The target is archaeal elongation factor 1-beta.

Target sequence: MAEVLLTLKIMPASADSDLEVISEGLKSIYSGRFNSVQKEPIGFGIVALKVGFVVTEEEGASERLEEEIKKIEGVGEVEVTASHRLI

Starting nanobody, numbered sequentially along the chain: QVQLQESGGGLVQPGGSLRLSCIASGRTSSIGMMGWFRQVPGKERTFVSGITLRSGRTYYVNSVKGRFTISRDRAKNTVYLQMNSLKPEDTAVYYCAALDLSDTKYYWGQGTQVTVSS

The two are predicted to dock like this:
């Protein structure tokens, strides 16, 4: 099965959301393999996360990953912004 | 060269409501985010709520979430803060803020007093 690197943008649910709690939750995700996380400031002290996940290329893979990420405490919105086939 | 004008502050009893307005004028085309900060005498100015002007994405500090609602009217270059279920701890000077995305420069209004007391 081919693998795909998904790039996602994660917006916090509030200005007080703990980015470390979110980052820890990302490492426990079952729907894909955690690859990377990077902070992206958006203004007024609010910081988004740009994250990479590897998933198997199959129907519904990104939707399952997004749903699991949204359950992490402090996550507001999740958007897949890019995908790249690895092989 | 962005000017911000707040209005809507005042005195209100606990449990009451107020609606703050902030009108932006001048060179507003590169403003990407507007919002509200508040300051109690002797303390630093703290974030309350913000909204991205193009997408309408909203943010709140936890202490006001569920009680305050930020919104915008892009046609009028105006943001609003609907403040419900007000508590004495919400007493502060509320400042409108705008972020210019072209150079990350912040613009501030002169502030409007909100007082919550019985």
């Amino acid at each position: 099965m081919a693998e795909v690197l998904l790039t996602l943008k994660i917006m916090p649910a509030s200005a007080d959301s703990d980015l470390e709690v979110i980052s820890e939750g990302l490492k426990s995700i079952y729907s894909g393999r955690f690859n990377s996380v990077q902070k992206e400031p958006i203004g007024f002290g609010i910081v988004a996360l740009k994250v990479g996940f590897v998933v198997t290329e199959e129907e519904g893979a990104s939707e399952r990953l997004e749903e699991e990420i949204k359950k992490i405490e402090g996550v507001g919105e999740v958007e897949v912004t890019a995908s790249h086939r690895l092989i | 060269q962005v000017q911000l004008q707040e209005s809507g502050g005042g005195l209100v009893q606990p449990g009451g409501s107020l609606r703050l307005s902030c009108i932006a004028s001048g060179r507003t085309s590169s403003i990407g985010m507007m919002g509200w900060f508040r300051q109690v005498p002797g303390k630093e100015r703290t974030f309350v709520s913000g909204i991205t002007l193009r997408s309408g994405r909203t943010y709140y500090v936890n202490s006001v979430k569920g009680r305050f609602t930020i919104s915008r009217d892009r046609a009028k270059n105006t943001v609003y803060l609907q403040m419900n279920s007000l508590k004495p701890e919400d007493t502060a000077v509320y400042y409108c803020a705008a972020l210019d995305l072209s150079d990350t420069k912040y613009y501030w209004g002169q502030g409007t007093q909100v007082t919550v007391s019985s």

Every structure and every effect on binding described here is a computational prediction, not a measurement.

## Round 1: M34R+G35Y+G50R+R57Q

The replacements M34R+G35Y+G50R+R57Q alter CDR1 and CDR2 of the starting nanobody, whose placement on the target is too uncertain to assign contacts. The variant is expected to be a weaker binder, so the starting design remains the reference, the best design so far. The variant's placement is also uncertain, leaving the result unexplained.

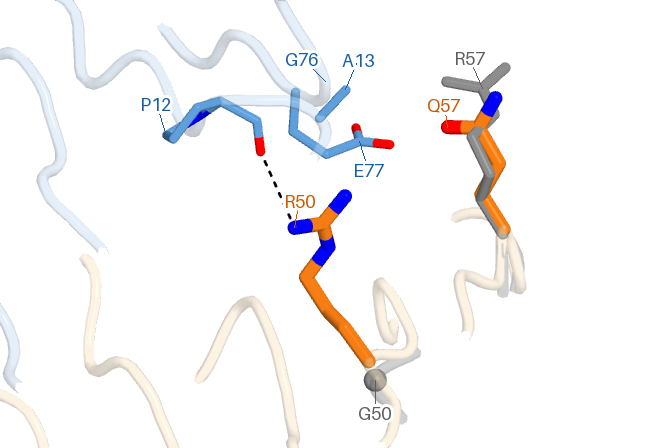
R57Q and G50R near target Pro12, Ala13, Gly76 and Glu77, with the old binder superimposed on the new pose, old side chains gray, new ones orange and target residues blue. In every panel, a dashed line is a polar contact in that particular model; a bond that most other predictions lack is treated as absent in the text.

## Round 2: Y106I

Y106I exchanges a CDR3 tyrosine, whose partners are unknown, for a smaller aliphatic residue. The replacement is predicted to be harmless but no help, and the reference stands. There is still no reliable binding mode to interpret.

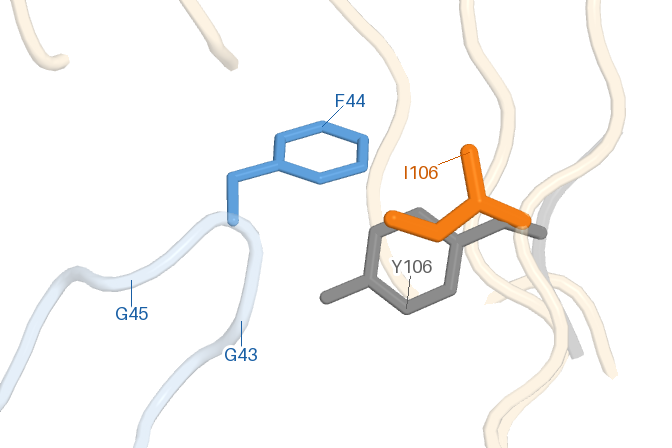
Y106I beside target Gly43, Phe44 and Gly45.

## Round 3: G50R+Y59D+A98G+Y106R

G50R+Y59D+A98G+Y106R introduces three charges and a glycine at CDR2 and CDR3 positions that have no assignable contacts. The set is disfavored by the calculation and dropped. The complex remains poorly defined, and no single replacement can be blamed.

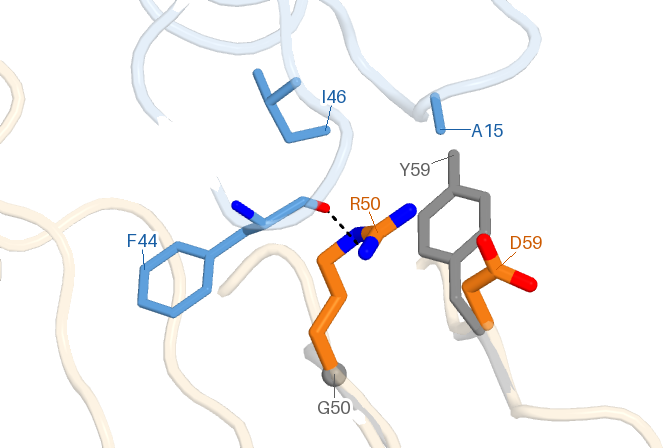
Y59D and G50R near target Ala15, Phe44 and Ile46, with the old binder superimposed on the new pose.

## Round 4: Y59W

Y59W enlarges the aromatic side chain of a CDR2 residue with no established partners. The result is a predicted gain, and the variant becomes the reference. The nanobody now adopts a well-defined pose, in which its Trp59 lies against target Met11, Pro12, Ser14, Ile42 and Ile46 and hydrogen-bonds to the Pro12 backbone. The broad indole ring probably anchors the complex by spanning a largely nonpolar patch formed by two separate stretches of the target.

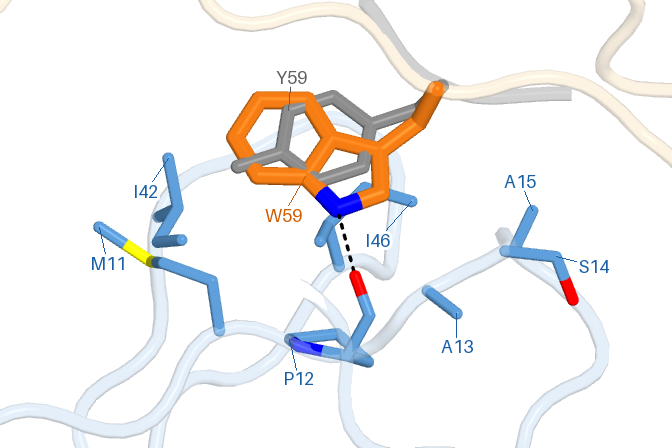
Y59W among target Met11, Pro12, Ser14, Ile42 and Ile46.

## Round 5: M34I

M34I puts a branched side chain in CDR1, where the methionine only grazes target Phe44. It is predicted to be harmful in this reference and is not kept. The pose becomes uncertain again. So marginal a contact hardly explains this, although branching might affect how the loop sits.

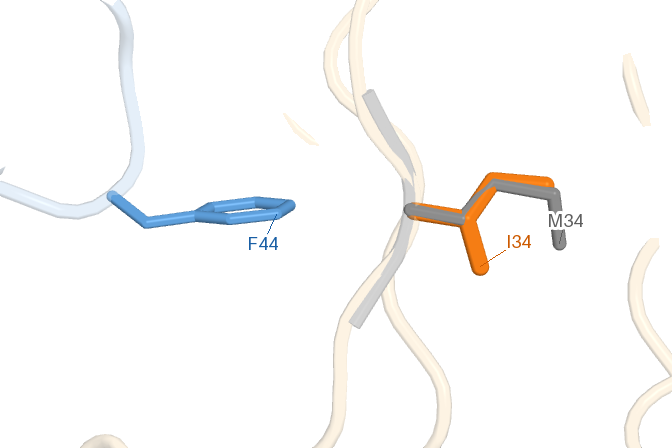
M34I near target Phe44, with the variant superimposed on the earlier pose.

## Round 6: G50E

G50E adds an acidic side chain at a CDR2 glycine that makes no consistent contact with the target. A large predicted loss follows, and the glycine stays. The variant has no settled orientation, possibly because a glutamate here crowds the interface or brings an unpaired charge close to nonpolar surface.

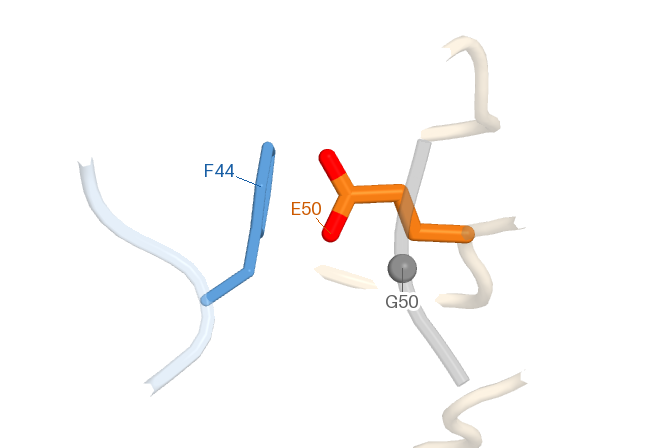
G50E near target Phe44.

## Round 7: W59M

W59M substitutes a flexible chain for the binder's indole, which contacts target Met11, Pro12, Ser14, Ile42 and Ile46. The variant is expected to be a weaker binder, so tryptophan is retained. Methionine reaches target Pro12, Ser14, Ala15 and Ile46, but gives up Met11, Ile42 and the hydrogen bond to Pro12. Since tyrosine also fares worse than tryptophan, the size and shape of the indole seem to matter beyond simple hydrophobicity or aromaticity.

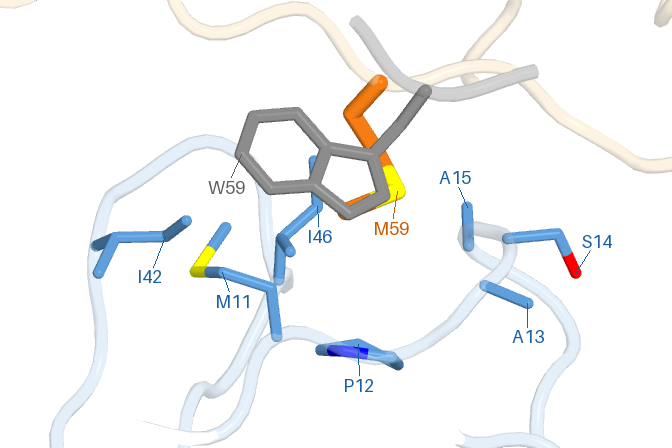
W59M among target Met11, Pro12, Ser14, Ala15, Ile42 and Ile46.

## Round 8: S29D+G56D+D103H+Y106I

S29D+G56D+D103H+Y106I involves all three CDRs. Of the old binder residues, only Tyr106 steadily engages the target, resting against Phe44 and hydrogen-bonding to its backbone. The combination is favored by the calculation, and all four replacements enter the reference.

Binder His103 now meets target Pro41 and Ile42, with a hydrogen bond to the Ile42 backbone, while binder Ile106 only brushes Phe44 and neither new aspartate finds a lasting partner. Binder Met33 and Leu99 also gain contacts with target Ile42 and Gly43, respectively. The histidine is a plausible contributor, but its effect is not isolated.

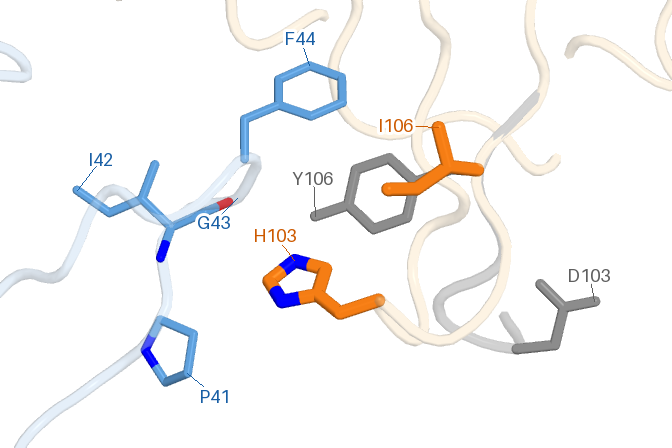
D103H and Y106I along target Pro41 to Phe44, with the old binder superimposed on the new pose.

## Round 9: G35V

G35V adds bulk at a CDR1 glycine lying just within reach of target Phe44. It is predicted to be very harmful and is discarded. No dependable pose remains, which suggests that the absence of a side chain here leaves room for the target's phenyl ring.

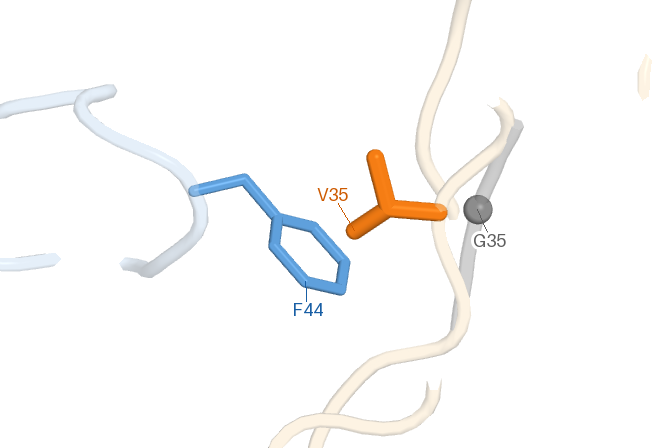
G35V beside target Phe44, with the variant superimposed on the earlier pose.

## Round 10: R57L

R57L removes a CDR2 arginine that lies along target Met11 and forms a salt bridge with Glu77. The outcome is a predicted loss, and the arginine stays. The binder shifts, bringing the leucine against target Ala13 and Gly76. Binder Thr52 and Arg54 pick up target Glu77, but binder Met33 loses target Gly43, and binder Phe47 loses target Ala15 and Ile46. Arginine probably helps hold the orientation by supplying both an aliphatic stem and a positive charge.

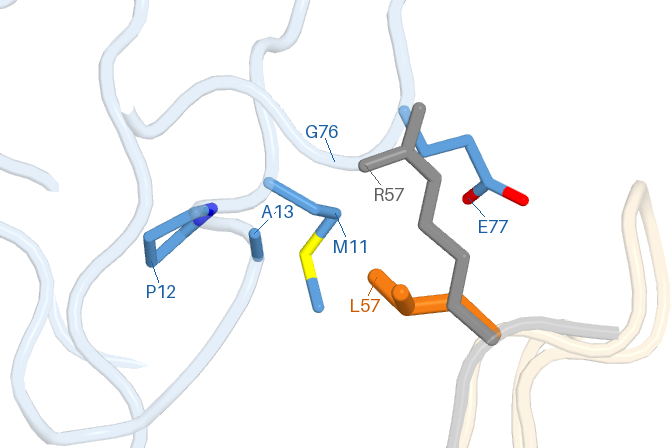
R57L near target Met11, Ala13, Gly76 and Glu77, with the old binder superimposed on the new pose.

## Round 11: A97I

A97I enlarges a CDR3 alanine that sits directly against target Phe44. The variant is expected to be a much weaker binder and is set aside. It can no longer be placed reliably, presumably because isoleucine takes up space that a methyl group leaves for the ring.

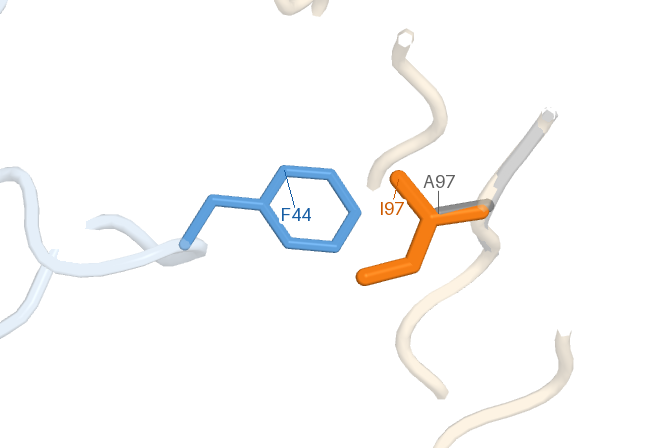
A97I beside target Phe44, with the variant superimposed on the earlier pose.

## Round 12: M34L+R57Y+A98Y+L99Y

M34L+R57Y+A98Y+L99Y changes binder Met34 and Ala98, both at the fringe of target Phe44, along with Arg57, the partner of target Met11 and Glu77, and Leu99, which covers target Gly43 and Phe44. The set is strongly disfavored by the calculation and is not adopted.

In a shifted pose, binder Tyr57 meets target Ala13 and Gly76, binder Tyr99 moves to target Ile42, and the other two make no stable contact. Some contacts appear elsewhere, but binder Met33 leaves target Ile42 and Gly43. Losing both the salt bridge and contacts around Phe44 may account for the result, though the individual effects cannot be separated.

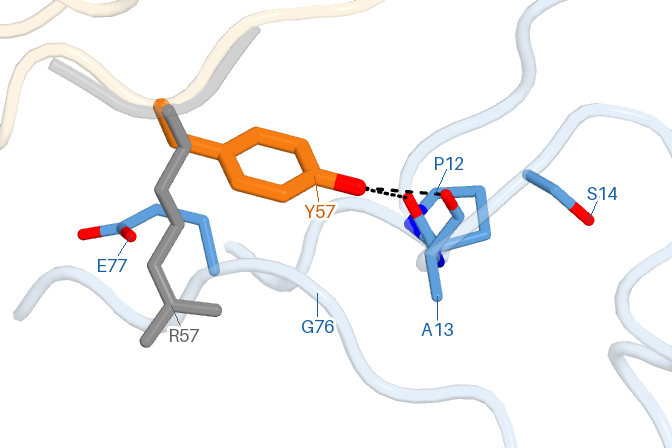
R57Y near target Ala13, Gly76 and Glu77, with the old binder superimposed on the new pose.

## Round 13: L99Y

L99Y alone replaces the CDR3 leucine that covers target Gly43 and Phe44. The predicted loss is large, and the leucine is kept. With tyrosine the binding mode is unresolved, perhaps because the longer, rigid, polar-tipped side chain fits this surface poorly. This replacement could therefore explain much of the preceding result.

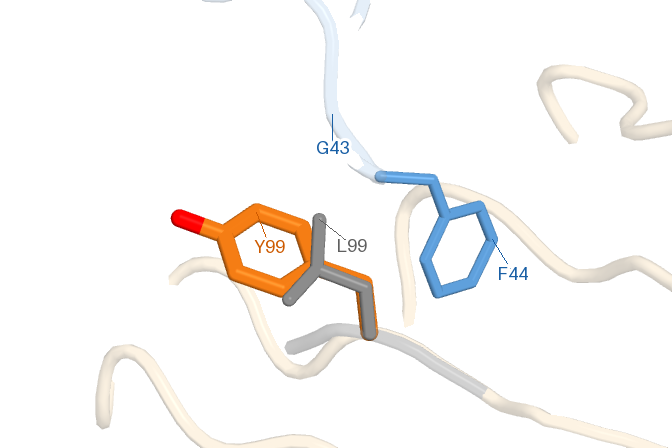
L99Y beside target Gly43 and Phe44, with the variant superimposed on the earlier pose.

## Round 14: M33S+G35E

M33S+G35E shortens binder Met33, which runs along target Ile42, Gly43 and Phe44, and puts a charge at binder Gly35, on the edge of Phe44. The pair is predicted to be very harmful, leaving the reference unchanged. The variant lacks a credible pose. Lost nonpolar surface and crowding of the ring are both plausible causes, the latter consistent with G35V.

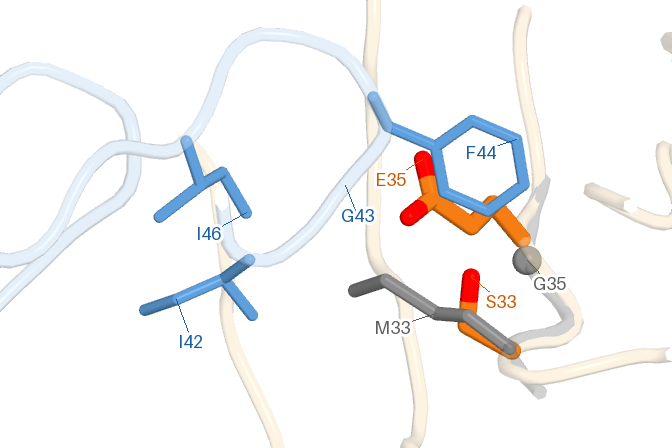
M33S and G35E near target Ile42, Gly43, Phe44 and Ile46, with the variant superimposed on the earlier pose.

## Round 15: M34I

M34I recurs, now in a reference carrying the round 8 replacements, where the methionine still only grazes target Phe44. This time it is predicted to be helpful and is carried forward. Isoleucine touches Phe44 just as lightly, and binder Trp59 even loses its contact with target Ser14 and its hydrogen bond to Pro12. The contacts do not explain the improvement, but the contrast with round 5 indicates that a replacement's effect can depend on the surrounding sequence.

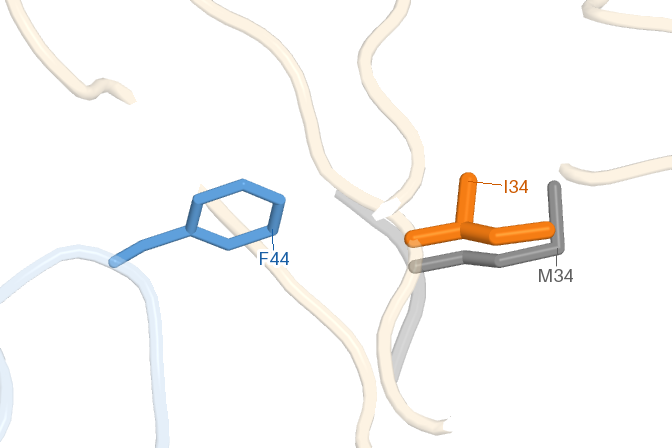
M34I near target Phe44.

## Round 16: S55N

S55N exchanges one polar residue for another at a CDR2 position with no persistent target contact. Predicted binding is essentially unchanged, and the serine is kept. The asparagine likewise finds no partner, which probably explains the tolerance. Elsewhere, binder Lys65 gains a hydrogen bond to target Ser14 without evident benefit.

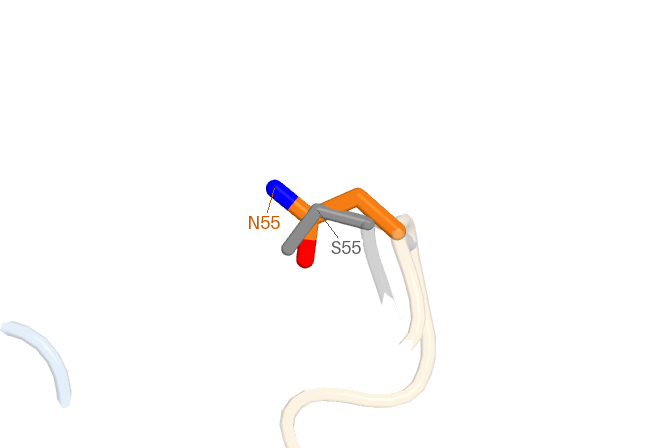
S55N, with no target residue close enough to be drawn.

## Round 17: M33I+G35N+T52V+A97G

M33I+G35N+T52V+A97G alters three binder residues around target Phe44: Met33, which also contacts target Gly43, the lightly touching Gly35, and Ala97. The fourth, Thr52, skims target Ile42. The variant is expected to be a far weaker binder and is dropped. Its position on the target is undetermined. Disruption of the space around Phe44 is a reasonable inference, although no one replacement is singled out.

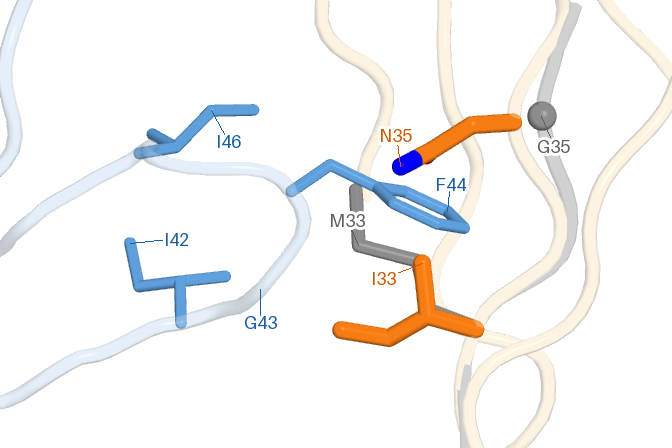
M33I and G35N near target Ile42, Gly43, Phe44 and Ile46, with the variant superimposed on the earlier pose.

## Round 18: T52V+S102G

T52V+S102G swaps a hydroxyl for a methyl at binder Thr52, which skims target Ile42, and removes the side chain of binder Ser102, which has no regular partner. The pair yields a predicted gain and joins the reference. Contacts at both positions are unchanged, but binder Trp59 now reaches target Ser14 and Ala15, and binder Lys65 hydrogen-bonds to Ser14. Valine may suit its nonpolar neighbor, or glycine may let CDR3 relax; neither is tested alone.

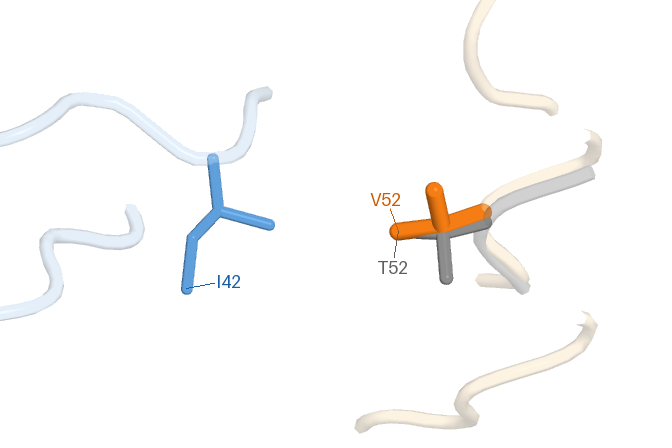
T52V beside target Ile42.

## Round 19: V52I+R57G

V52I+R57G lengthens the binder valine at the margin of target Ile42 and removes the arginine side chain that engages target Met11 and Glu77. The pair is strongly disfavored by the calculation and is not retained. The pose is no longer well defined. Removal of the salt bridge is a likely contributor, in line with R57L, though the larger isoleucine may also play a part.

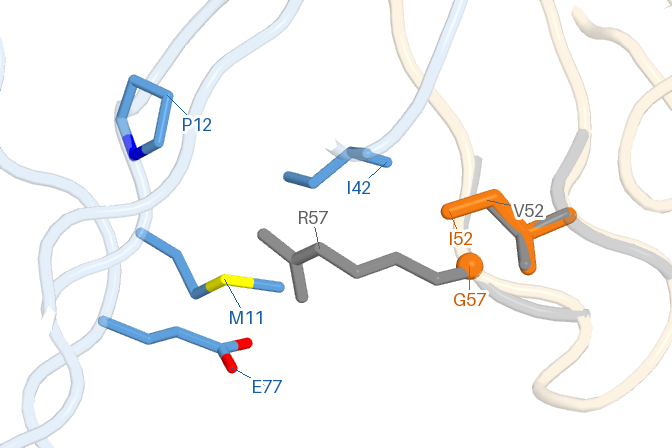
V52I and R57G near target Met11, Pro12, Ile42 and Glu77, with the variant superimposed on the earlier pose.

## The final design

The best design overall is the reference from round 18, which carries S29D+M34I+T52V+G56D+Y59W+S102G+D103H+Y106I. It has a confidently modelled interface and is expected to be a much stronger binder than the starting nanobody.

Final sequence: QVQLQESGGGLVQPGGSLRLSCIASGRTDSIGMIGWFRQVPGKERTFVSGIVLRSDRTWYVNSVKGRFTISRDRAKNTVYLQMNSLKPEDTAVYYCAALDLGHTKIYWGQGTQVTVSS

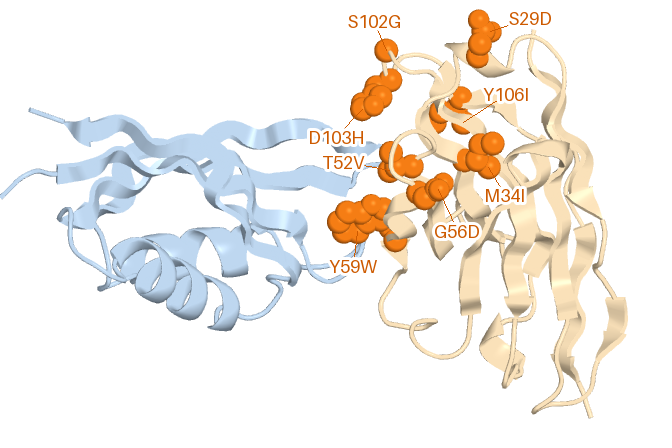
The whole final complex, with the target pale blue, the binder pale orange and side chains that differ from the start as orange spheres.

## What the target wants from a binder

The predictions favor a nonpolar cradle for target Phe44, formed by binder Met33, Ala97, Leu99 and Ile106 with framework Phe37 and Phe47. Space appears to matter as much as hydrophobicity: glycine at binder position 35, alanine at 97 and leucine at 99 are each strongly preferred to the larger residues tried.

They also favor tryptophan at binder position 59, bridging the target's Met11 to Ala15 segment and its Ile42 and Ile46, and arginine at 57, lying along target Met11 and pairing with Glu77. Binder His103 adds contact with target Pro41 and Ile42, though its separate value is unknown. Binder Tyr60, through its backbone, and Asn62 and Lys65 supply hydrogen bonds to the target's Ala13 to Asp16 loop, but no round varies them.

The calculation disfavors crowding target Phe44, adding a charged side chain at binder Gly50, and giving up either binder Trp59 or Arg57. At peripheral binder positions such as 34, the favored residue can change as the rest of the design changes.